The target was a DUF433 domain-containing protein from Rhodohalobacter.

Target sequence: MAPGNNPIEKRKDVLGGTPVFKSTRVPVSTFFEYLELGHTINDFLNDFPTVSREQAIQVLEKFKDQLLQPQ

Starting nanobody, numbered sequentially along the chain: QVQLVESGGGSVQPGESLRLSCQASGRTSSINVMAWYRQAPGKQRELVARIIGSRLTEYGDSAWGRFTISRDNTRNTVYLQMTSLNVEDTAVYYCNGDNKYGPADEPPVDYWGRGTQVTVSS

Folding the sequences together gives this model.
């Protein structure tokens, strides 16, 4: 994935600035809620087709990378 | 354009169950939030249940452990399973659908069905 391709954006006019998948109104929190309930990435993508599999994986990779960074 | 049609309403006795259905047709691909509302005589319309996608559910106070919302995406149908009905559940039940979580380049819009009557009386 390219360094400048951020899968997440915040816009004040979209859900009050809630973090969403870029170019959508789908909250990133909705993706994590699906996973927390035991649903698959495919279940989420089928329900929210404006989100690509690449974007969903990029979100997971972003948090993984942040966790693995030294302080 | 989306059309929502409710069915499954009727008259029942207290303690009985009903299952309401809402069939969506037309350009439904962006309708990712569906809900049931109800309006009793002399009361304001109130949220009963909401489903986001097909998995995330929210319930209004009136549903308190008795009602279940679910969605069958392959049939564009949303259900409300109502159990332990009482007289205070008598109302017109309305289906609602919207594209709140749709593409960023489409304006938000919502749709309403015409409602289905549920009557609970002894």
């Amino acid at each position: 994935m390219a360094p400048g391709n951020n899968p997440i954006e915040k816009r004040k006019d979209v859900l009050g600035g809630t973090p969403v998948f870029k170019s959508t109104r789908v909250p990133v929190s909705t993706f994590f809620e699906y996973l927390e309930l035991g649903h698959t990435i495919n279940d989420f993508l089928n329900d929210f087709p404006t989100v690509s599999r690449e974007q969903a994986i990029q979100v997971l990779e972003k948090f993984k990378d942040q966790l693995l960074q030294p302080q | 354009q989306v059309q929502l049609v409710e069915s499954g309403g009727g008259s029942v006795q207290p303690g009985e169950s009903l299952r309401l259905s809402c069939q969506a047709s037309g350009r439904t691909s962006s309708i990712n939030v569906m809900a049931w509302y109800r309006q009793a005589p002399g009361k304001q319309r109130e949220l009963v249940a909401r489903i986001i996608g097909s998995r995330l559910t929210e319930y209004g106070d009136s549903a308190w452990g008795r009602f279940t919302i679910s969605r069958d995406n392959t049939r564009n149908t949303v259900y409300l399973q109502m159990t332990s009905l009482n007289v205070e559940d008598t109302a017109v039940y309305y289906c609602n659908g919207d594209n709140k979580y749709g593409p960023a380049d489409e304006p938000p819009v919502d749709y309403w069905g015409r409602g289905t009557q549920v009557t609970v009386s002894s």

All structures and binding effects here are model predictions, and experiments might show otherwise.

## Trial 1: positions 102 and 108

The binder's CDR3 received two edits, G to L at position 102 and P to G at position 108. G102 had formed a backbone-to-backbone hydrogen bond with target R25, which P108 only grazed. Predicted binding was far weaker than for the starting design, and the variant could not be placed reliably. Leucine may have crowded a close backbone approach, or glycine at 108 may have loosened the loop.

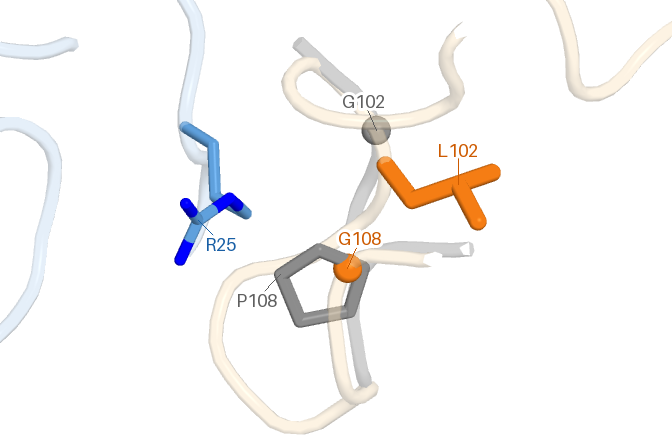
G102L and P108G beside target R25, with old side chains gray, new ones orange and target residues blue. Each close-up shows one of several predicted models, with close polar atoms joined by dashes; the text goes by what most predictions agree on, which may be fewer bonds.

## Trial 2: positions 52 and 100

The edits were I to W at position 52 in CDR2 and K to V at position 100 in CDR3. I52 had rested against target F48, while K100 touched target L15 and hydrogen-bonded to R25 through its backbone. The pair was predicted to be very damaging, leaving no trustworthy pose. Tryptophan may have been too bulky beside F48, though valine could also have distorted CDR3.

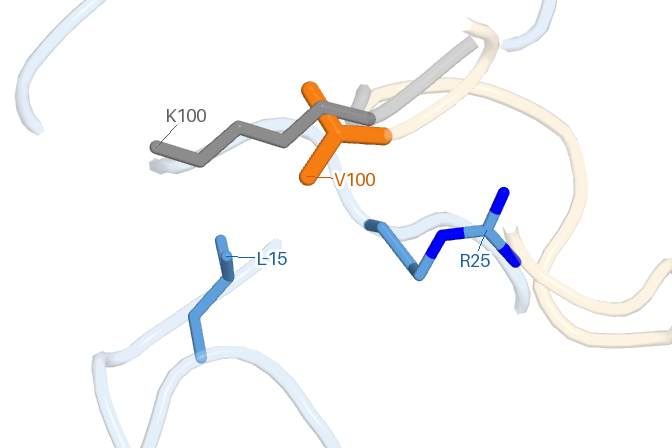
K100V with target L15 and R25.

## Trial 3: position 99

The single edit was N to D at position 99, whose backbone had hydrogen-bonded to target R25. Predicted binding was essentially unchanged, and the starting design was retained. D99 kept that bond and added a salt bridge to R25. The attraction may have been offset by the cost of stripping water from the charged groups.

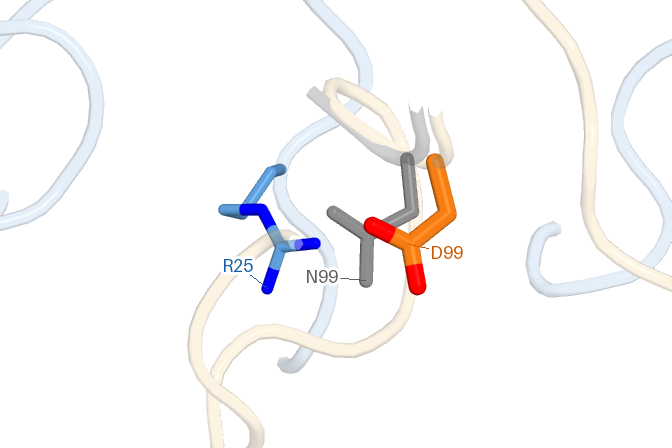
N99D with target R25.

## Trial 4: positions 101 and 108

This trial combined Y to W at position 101 with P to E at position 108. Y101 had lain against target L15, V26, P27 and F48, a nonpolar patch, and P108 had skimmed R25. The variant was predicted to bind more weakly. W101 exchanged L15 for target T30, and E108 lay against R25 and formed a salt bridge with it. The larger ring may have fitted less well, and again an acid beside R25 brought no evident benefit.

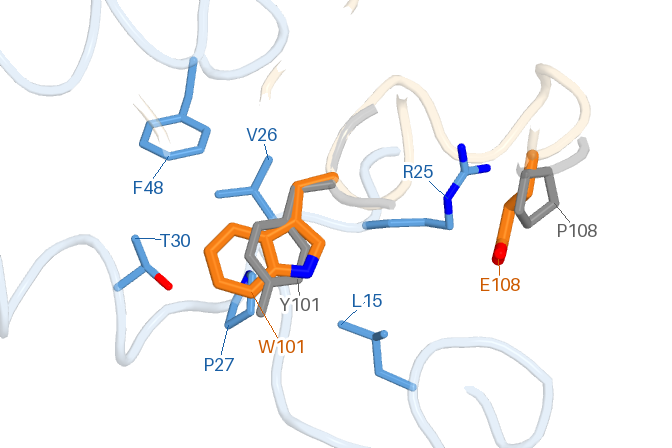
Y101W and P108E with target L15, R25, V26, P27, T30 and F48.

## Trial 5: positions 56 and 101

Two binder side chains were shortened, L to V at position 56 in CDR2 and Y to I at position 101. L56 had contacted the target's helical E33 and Y34, and Y101 the nonpolar patch. The result was inferior by the score. V56 kept its partners, but I101 missed target L15. Binder I52 also left target F48, and binder A104 lost its backbone bond to target S23, suggesting that the smaller residues seated the whole binder less snugly.

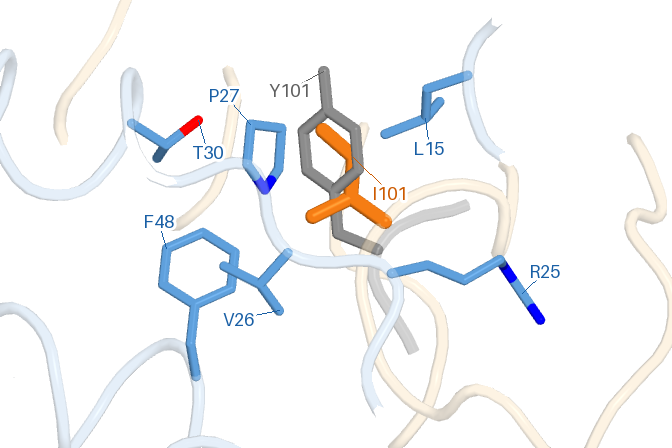
Y101I with target L15, R25, V26, P27, T30 and F48.

## Trial 6: positions 101 and 102

Neighboring residues changed together, Y to F at position 101 and G to R at position 102. The tyrosine had covered the target's nonpolar patch, and the glycine had paired with the backbone of target R25. The edits were predicted to weaken binding sharply, and no dependable complex emerged. Arginine was the likelier cause, since it put bulk and positive charge next to R25, whereas phenylalanine removed only a hydroxyl.

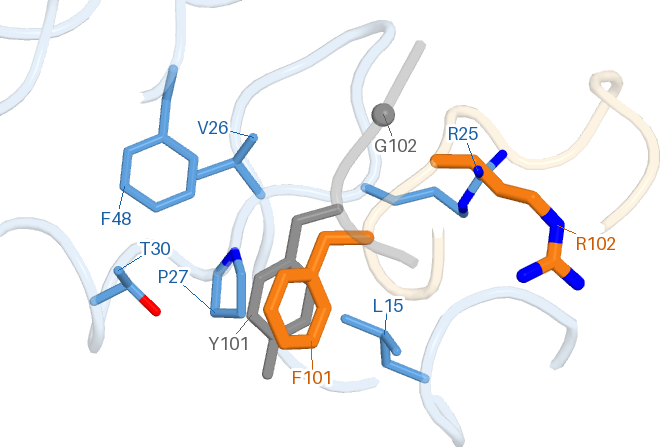
Y101F and G102R, laid onto the earlier design's pose, with target L15, R25, V26, P27, T30 and F48.

## Trial 7: positions 56 and 101

Next came L to W at position 56 and Y to P at position 101. L56 had leaned on target E33 and Y34, and Y101 on target L15, V26, P27 and F48. Predicted binding was much weaker, with the binder's placement uncertain. Proline removed the aromatic ring and constrained the backbone, while tryptophan may have crowded the target helix. Either could have been enough.

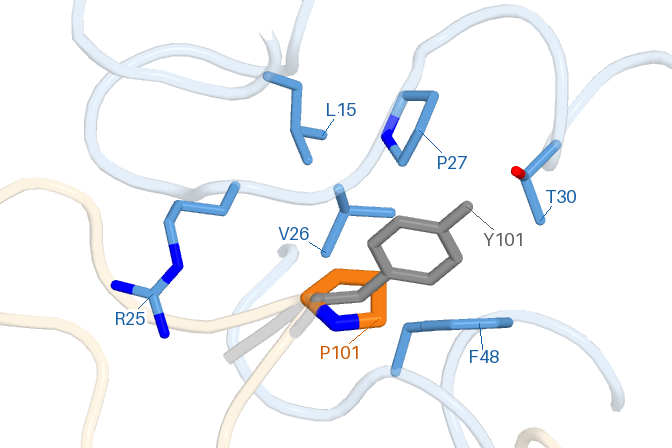
Y101P with target L15, R25, V26, P27, T30 and F48.

## Trial 8: positions 100 and 108

CDR3 took K to L at position 100 and P to L at position 108. K100 had contacted target L15 and made a backbone hydrogen bond to R25, which P108 scarcely reached. The pair was predicted to strengthen binding, and this became the best design so far. L100 preserved the lysine's contacts and L108 settled against R25, although binder Y101 lost L15. Leucine plausibly suited both L15 and the hydrocarbon stem of R25, and removing a positive charge near that arginine may have helped.

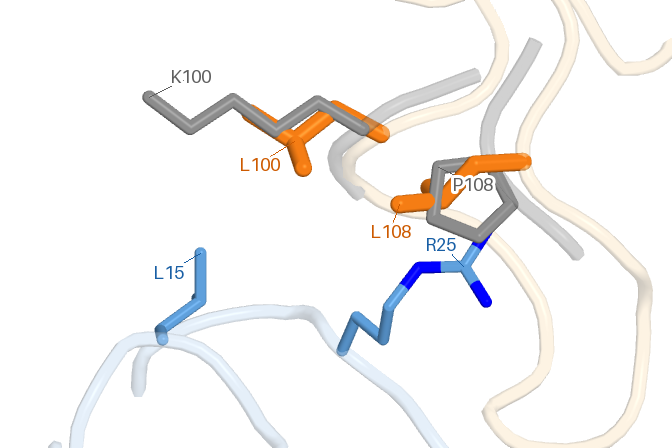
K100L and P108L with target L15 and R25.

## Trial 9: positions 53 and 54

In CDR2, the edits were G to A at position 53 and S to T at position 54. G53 had brushed target Y34, D47 and F48. S54 had hydrogen-bonded to Y34 and D47 through its backbone, and to D47 through its hydroxyl. The variant was predicted to bind more weakly than the best design so far. A53 pressed against D47 and F48, and binder R55 gained a salt bridge to D47, but T54 lost the serine's hydrogen bonds. The added methyl groups probably pushed this turn out of position.

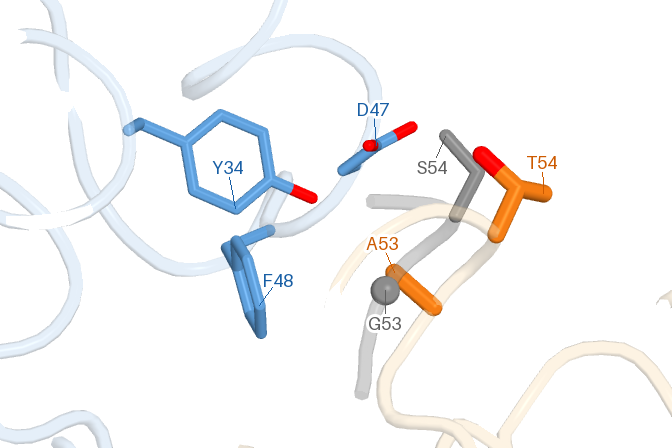
G53A and S54T with target Y34, D47 and F48.

## Trial 10: positions 54 and 99

This trial paired S to N at position 54 with N to D at position 99. S54 had bonded to target Y34 and D47, and the N99 backbone to target R25. The combination was far inferior by the score. N54 held on to D47 but lost Y34, and salt bridges from binder D99, R55 and D105 to target R25, D47 and R11, respectively, did not compensate. Since D99 alone had been neutral in the starting design, suspicion fell on the larger side chain at 54.

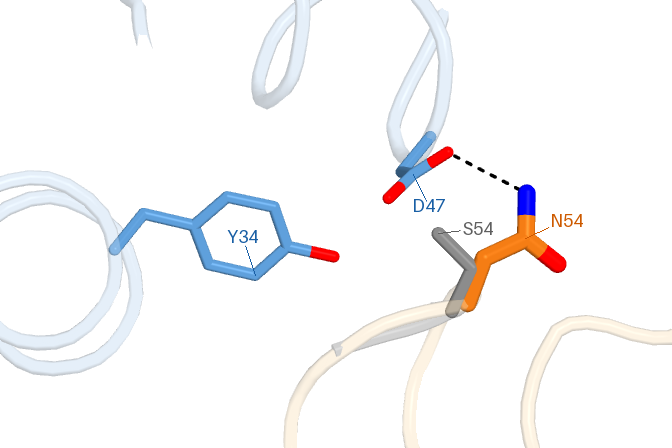
S54N with target Y34 and D47.

## Trial 11: positions 32 and 103

The edits were N to D at position 32 in CDR1 and P to R at position 103 in CDR3. N32 had touched target F48, while P103 lay against target T50 and made a backbone hydrogen bond to R25. They were predicted to be damaging. R103 kept the proline's contacts, but D32 had no lasting contact with the target. An acid may have been unwelcome near target F48 and D47, as may an arginine near R25.

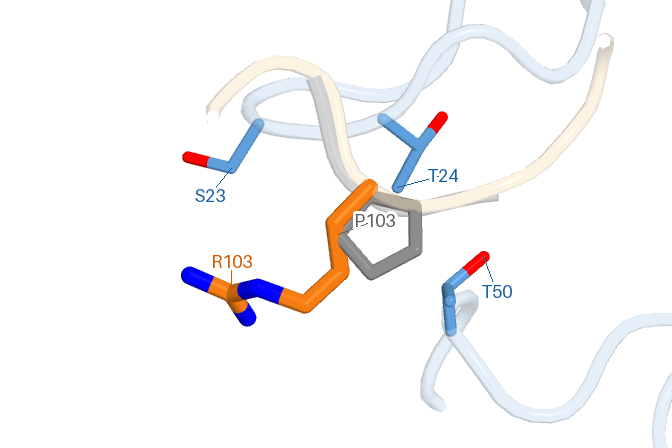
P103R with target S23, T24 and T50.

## Trial 12: positions 54 and 99

The binder received S to V at position 54 and N to Q at position 99. S54 had bridged target Y34 and D47, and N99 had bonded through its backbone to target R25. Predicted binding was far weaker, and the model found no convincing arrangement. Valine had no hydroxyl to offer D47 and added bulk to the turn, a plausible cause, though glutamine's share was unknown.

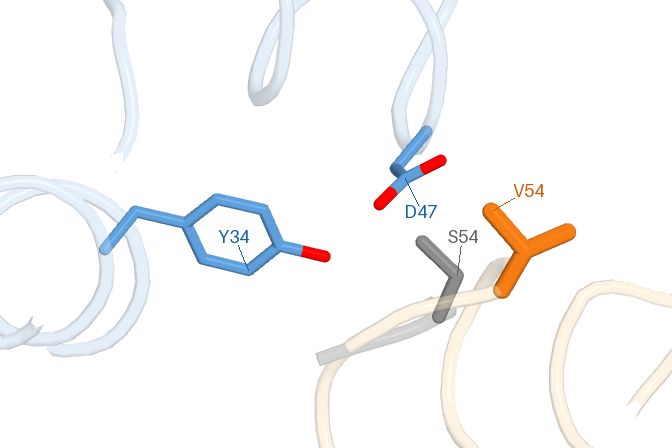
S54V with target Y34 and D47.

## Trial 13: positions 98 and 103

The CDR3 edits were D to N at position 98 and P to A at position 103. D98 had made no steady contact with the target, whereas P103 touched target T50 and bonded to R25. The pair was predicted to be advantageous and was carried forward. N98 also stayed clear of the target, and A103 kept the backbone bond but gave up T50. Binder Y101 regained target L15 and lost V26. These contacts did not explain the gain, which may have come from the loop's own shape or charge.

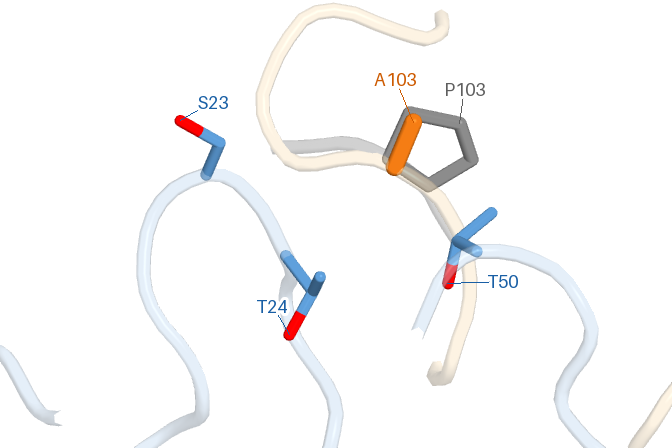
P103A with target S23, T24 and T50.

## Trial 14: positions 52 and 103

This trial made I to P at position 52 and A to N at position 103. I52 had sat against target F48, and the A103 backbone had bonded to target R25. The variant was predicted to bind much more weakly. N103 kept that bond and reached target T50, but P52 only grazed target Y34 and F48. Binder L56 lost target T30 and Y34, and binder Y101 lost L15. This pattern suggested that proline had reshaped CDR2.

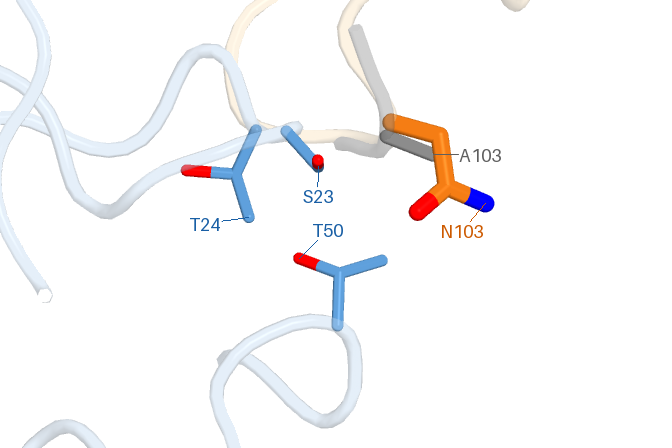
A103N with target S23, T24 and T50.

## Trial 15: position 101

The only edit was Y to F at position 101, where tyrosine had been touching target L15, P27 and F48. It was predicted to be tolerated, with little change, and tyrosine was retained. F101 made the same contacts, so the ring appeared to matter more than the hydroxyl. This also pointed to R102 as the main problem in trial 6.

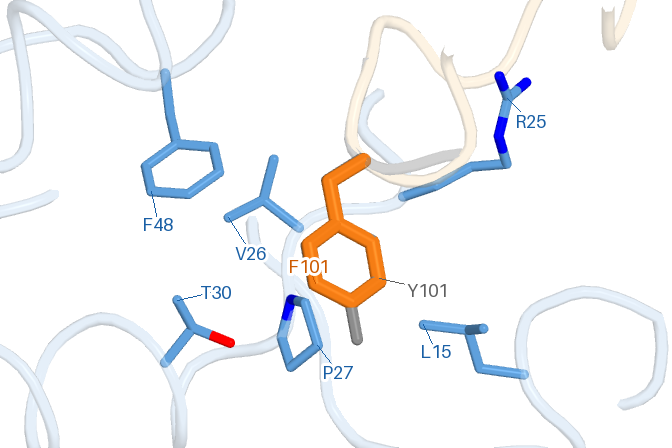
Y101F with target L15, R25, V26, P27, T30 and F48.

## Trial 16: positions 99 and 108

The edits were N to V at position 99 and L to F at position 108. Both old residues had met target R25, N99 by a backbone hydrogen bond and L108 by side-chain packing. Predicted binding was weaker. V99 kept the bond and binder Y101 regained target V26, but F108 hardly reached R25. The rigid ring may have followed the arginine's stem less well than leucine, though valine could also have contributed.

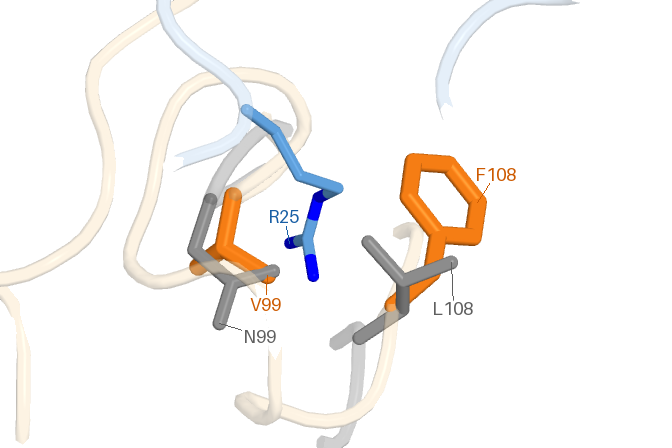
N99V and L108F with target R25.

## Trial 17: positions 98 and 108

Two starting residues were restored, N to D at position 98 and L to P at position 108. N98 had no steady target partner, and L108 had rested on target R25. The reversal was predicted to weaken binding. D98 remained out of contact, and P108 largely withdrew from R25, although binder Y101 picked up target V26. At least one of N98 and L108 therefore seemed useful, with the contacts pointing to leucine.

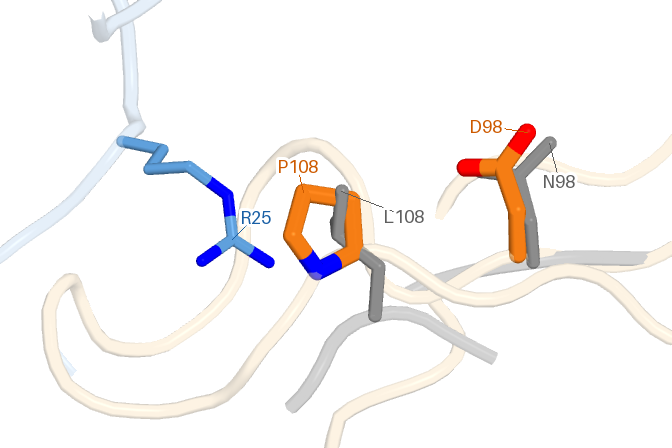
L108P and N98D with target R25.

## Trial 18: position 33

The single edit was V to I at position 33 in the binder's CDR1, where valine had no persistent contact with the target. The variant was superior by the score and became the best design so far. I33 did not engage the target either, but binder Y101 regained target V26. The effect was presumably indirect, perhaps through firmer packing beneath the binding loops.

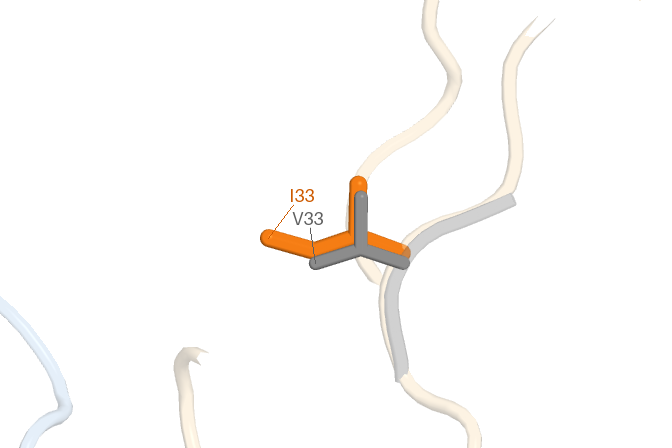
V33I, with no target residue close enough to be drawn.

## Trial 19: positions 53 and 108

The edits were G to R at position 53 and L to N at position 108. G53 had lightly touched target Y34, D47 and F48, and L108 had lain along target R25. Together they were predicted to be severely damaging. R53 contacted D47 and F48 and bonded to the D47 backbone, N108 hydrogen-bonded to R25, and binder R55 gained polar contacts with target H39 and D47. However, binder S54 lost all its hydrogen bonds, and binder E58 came near the like-charged target E33. Arginine probably displaced the CDR2 turn, and losing leucine may have added to the cost.

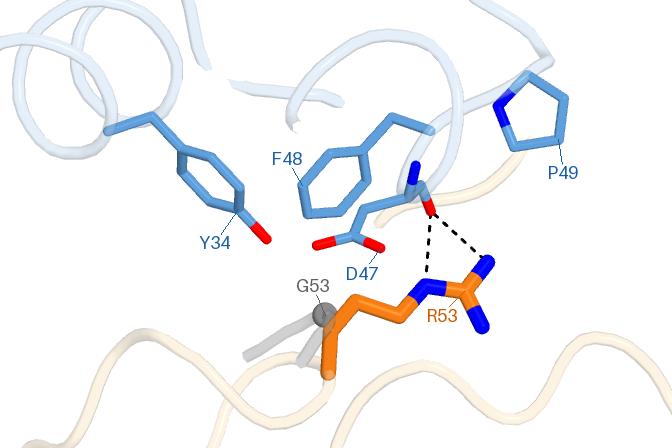
G53R with target Y34, D47, F48 and P49.

## The final design

The best design overall came from trial 18 and carried V33I, D98N, K100L, P103A and P108L. It was predicted to bind far more tightly than the starting design, with a confidently modelled interface.

Final sequence: QVQLVESGGGSVQPGESLRLSCQASGRTSSINIMAWYRQAPGKQRELVARIIGSRLTEYGDSAWGRFTISRDNTRNTVYLQMTSLNVEDTAVYYCNGNNLYGAADEPLVDYWGRGTQVTVSS

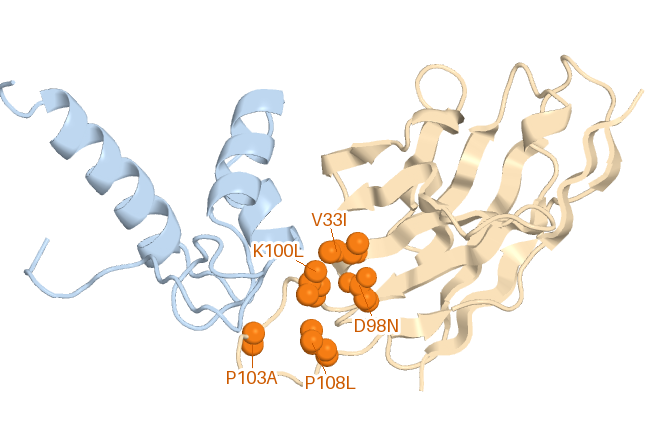
The final complex, with the target pale blue, the binder pale orange and side chains that differ from the start as orange spheres.

## What the target wants

The predictions favored a CDR3 that held target R25 through backbone hydrogen bonds from binder positions 99, 100, 102, 103 and 106, with binder A104 paired to target S23. Glycine at 102 and alanine at 103 suited this close approach. Leucines at 100 and 108 covered target L15 and R25, and tyrosine or phenylalanine at 101 fitted against target P27 and F48.

In CDR2, they favored keeping I52 against target F48, and the small G53 and S54 so that serine could bond to target Y34 and D47. Binder R55 paired with target D43, and binder L56 covered target T30, E33, Y34 and L37. Away from the interface, isoleucine was preferred at binder position 33.

The predictions argued against enlarging binder positions 53, 54 or 102, and against proline or tryptophan at 52 or 101, although these were only tested in pairs. No variant that added a salt bridge improved predicted binding, so preserving the backbone hydrogen bonds and refining the nonpolar packing around them looked more promising.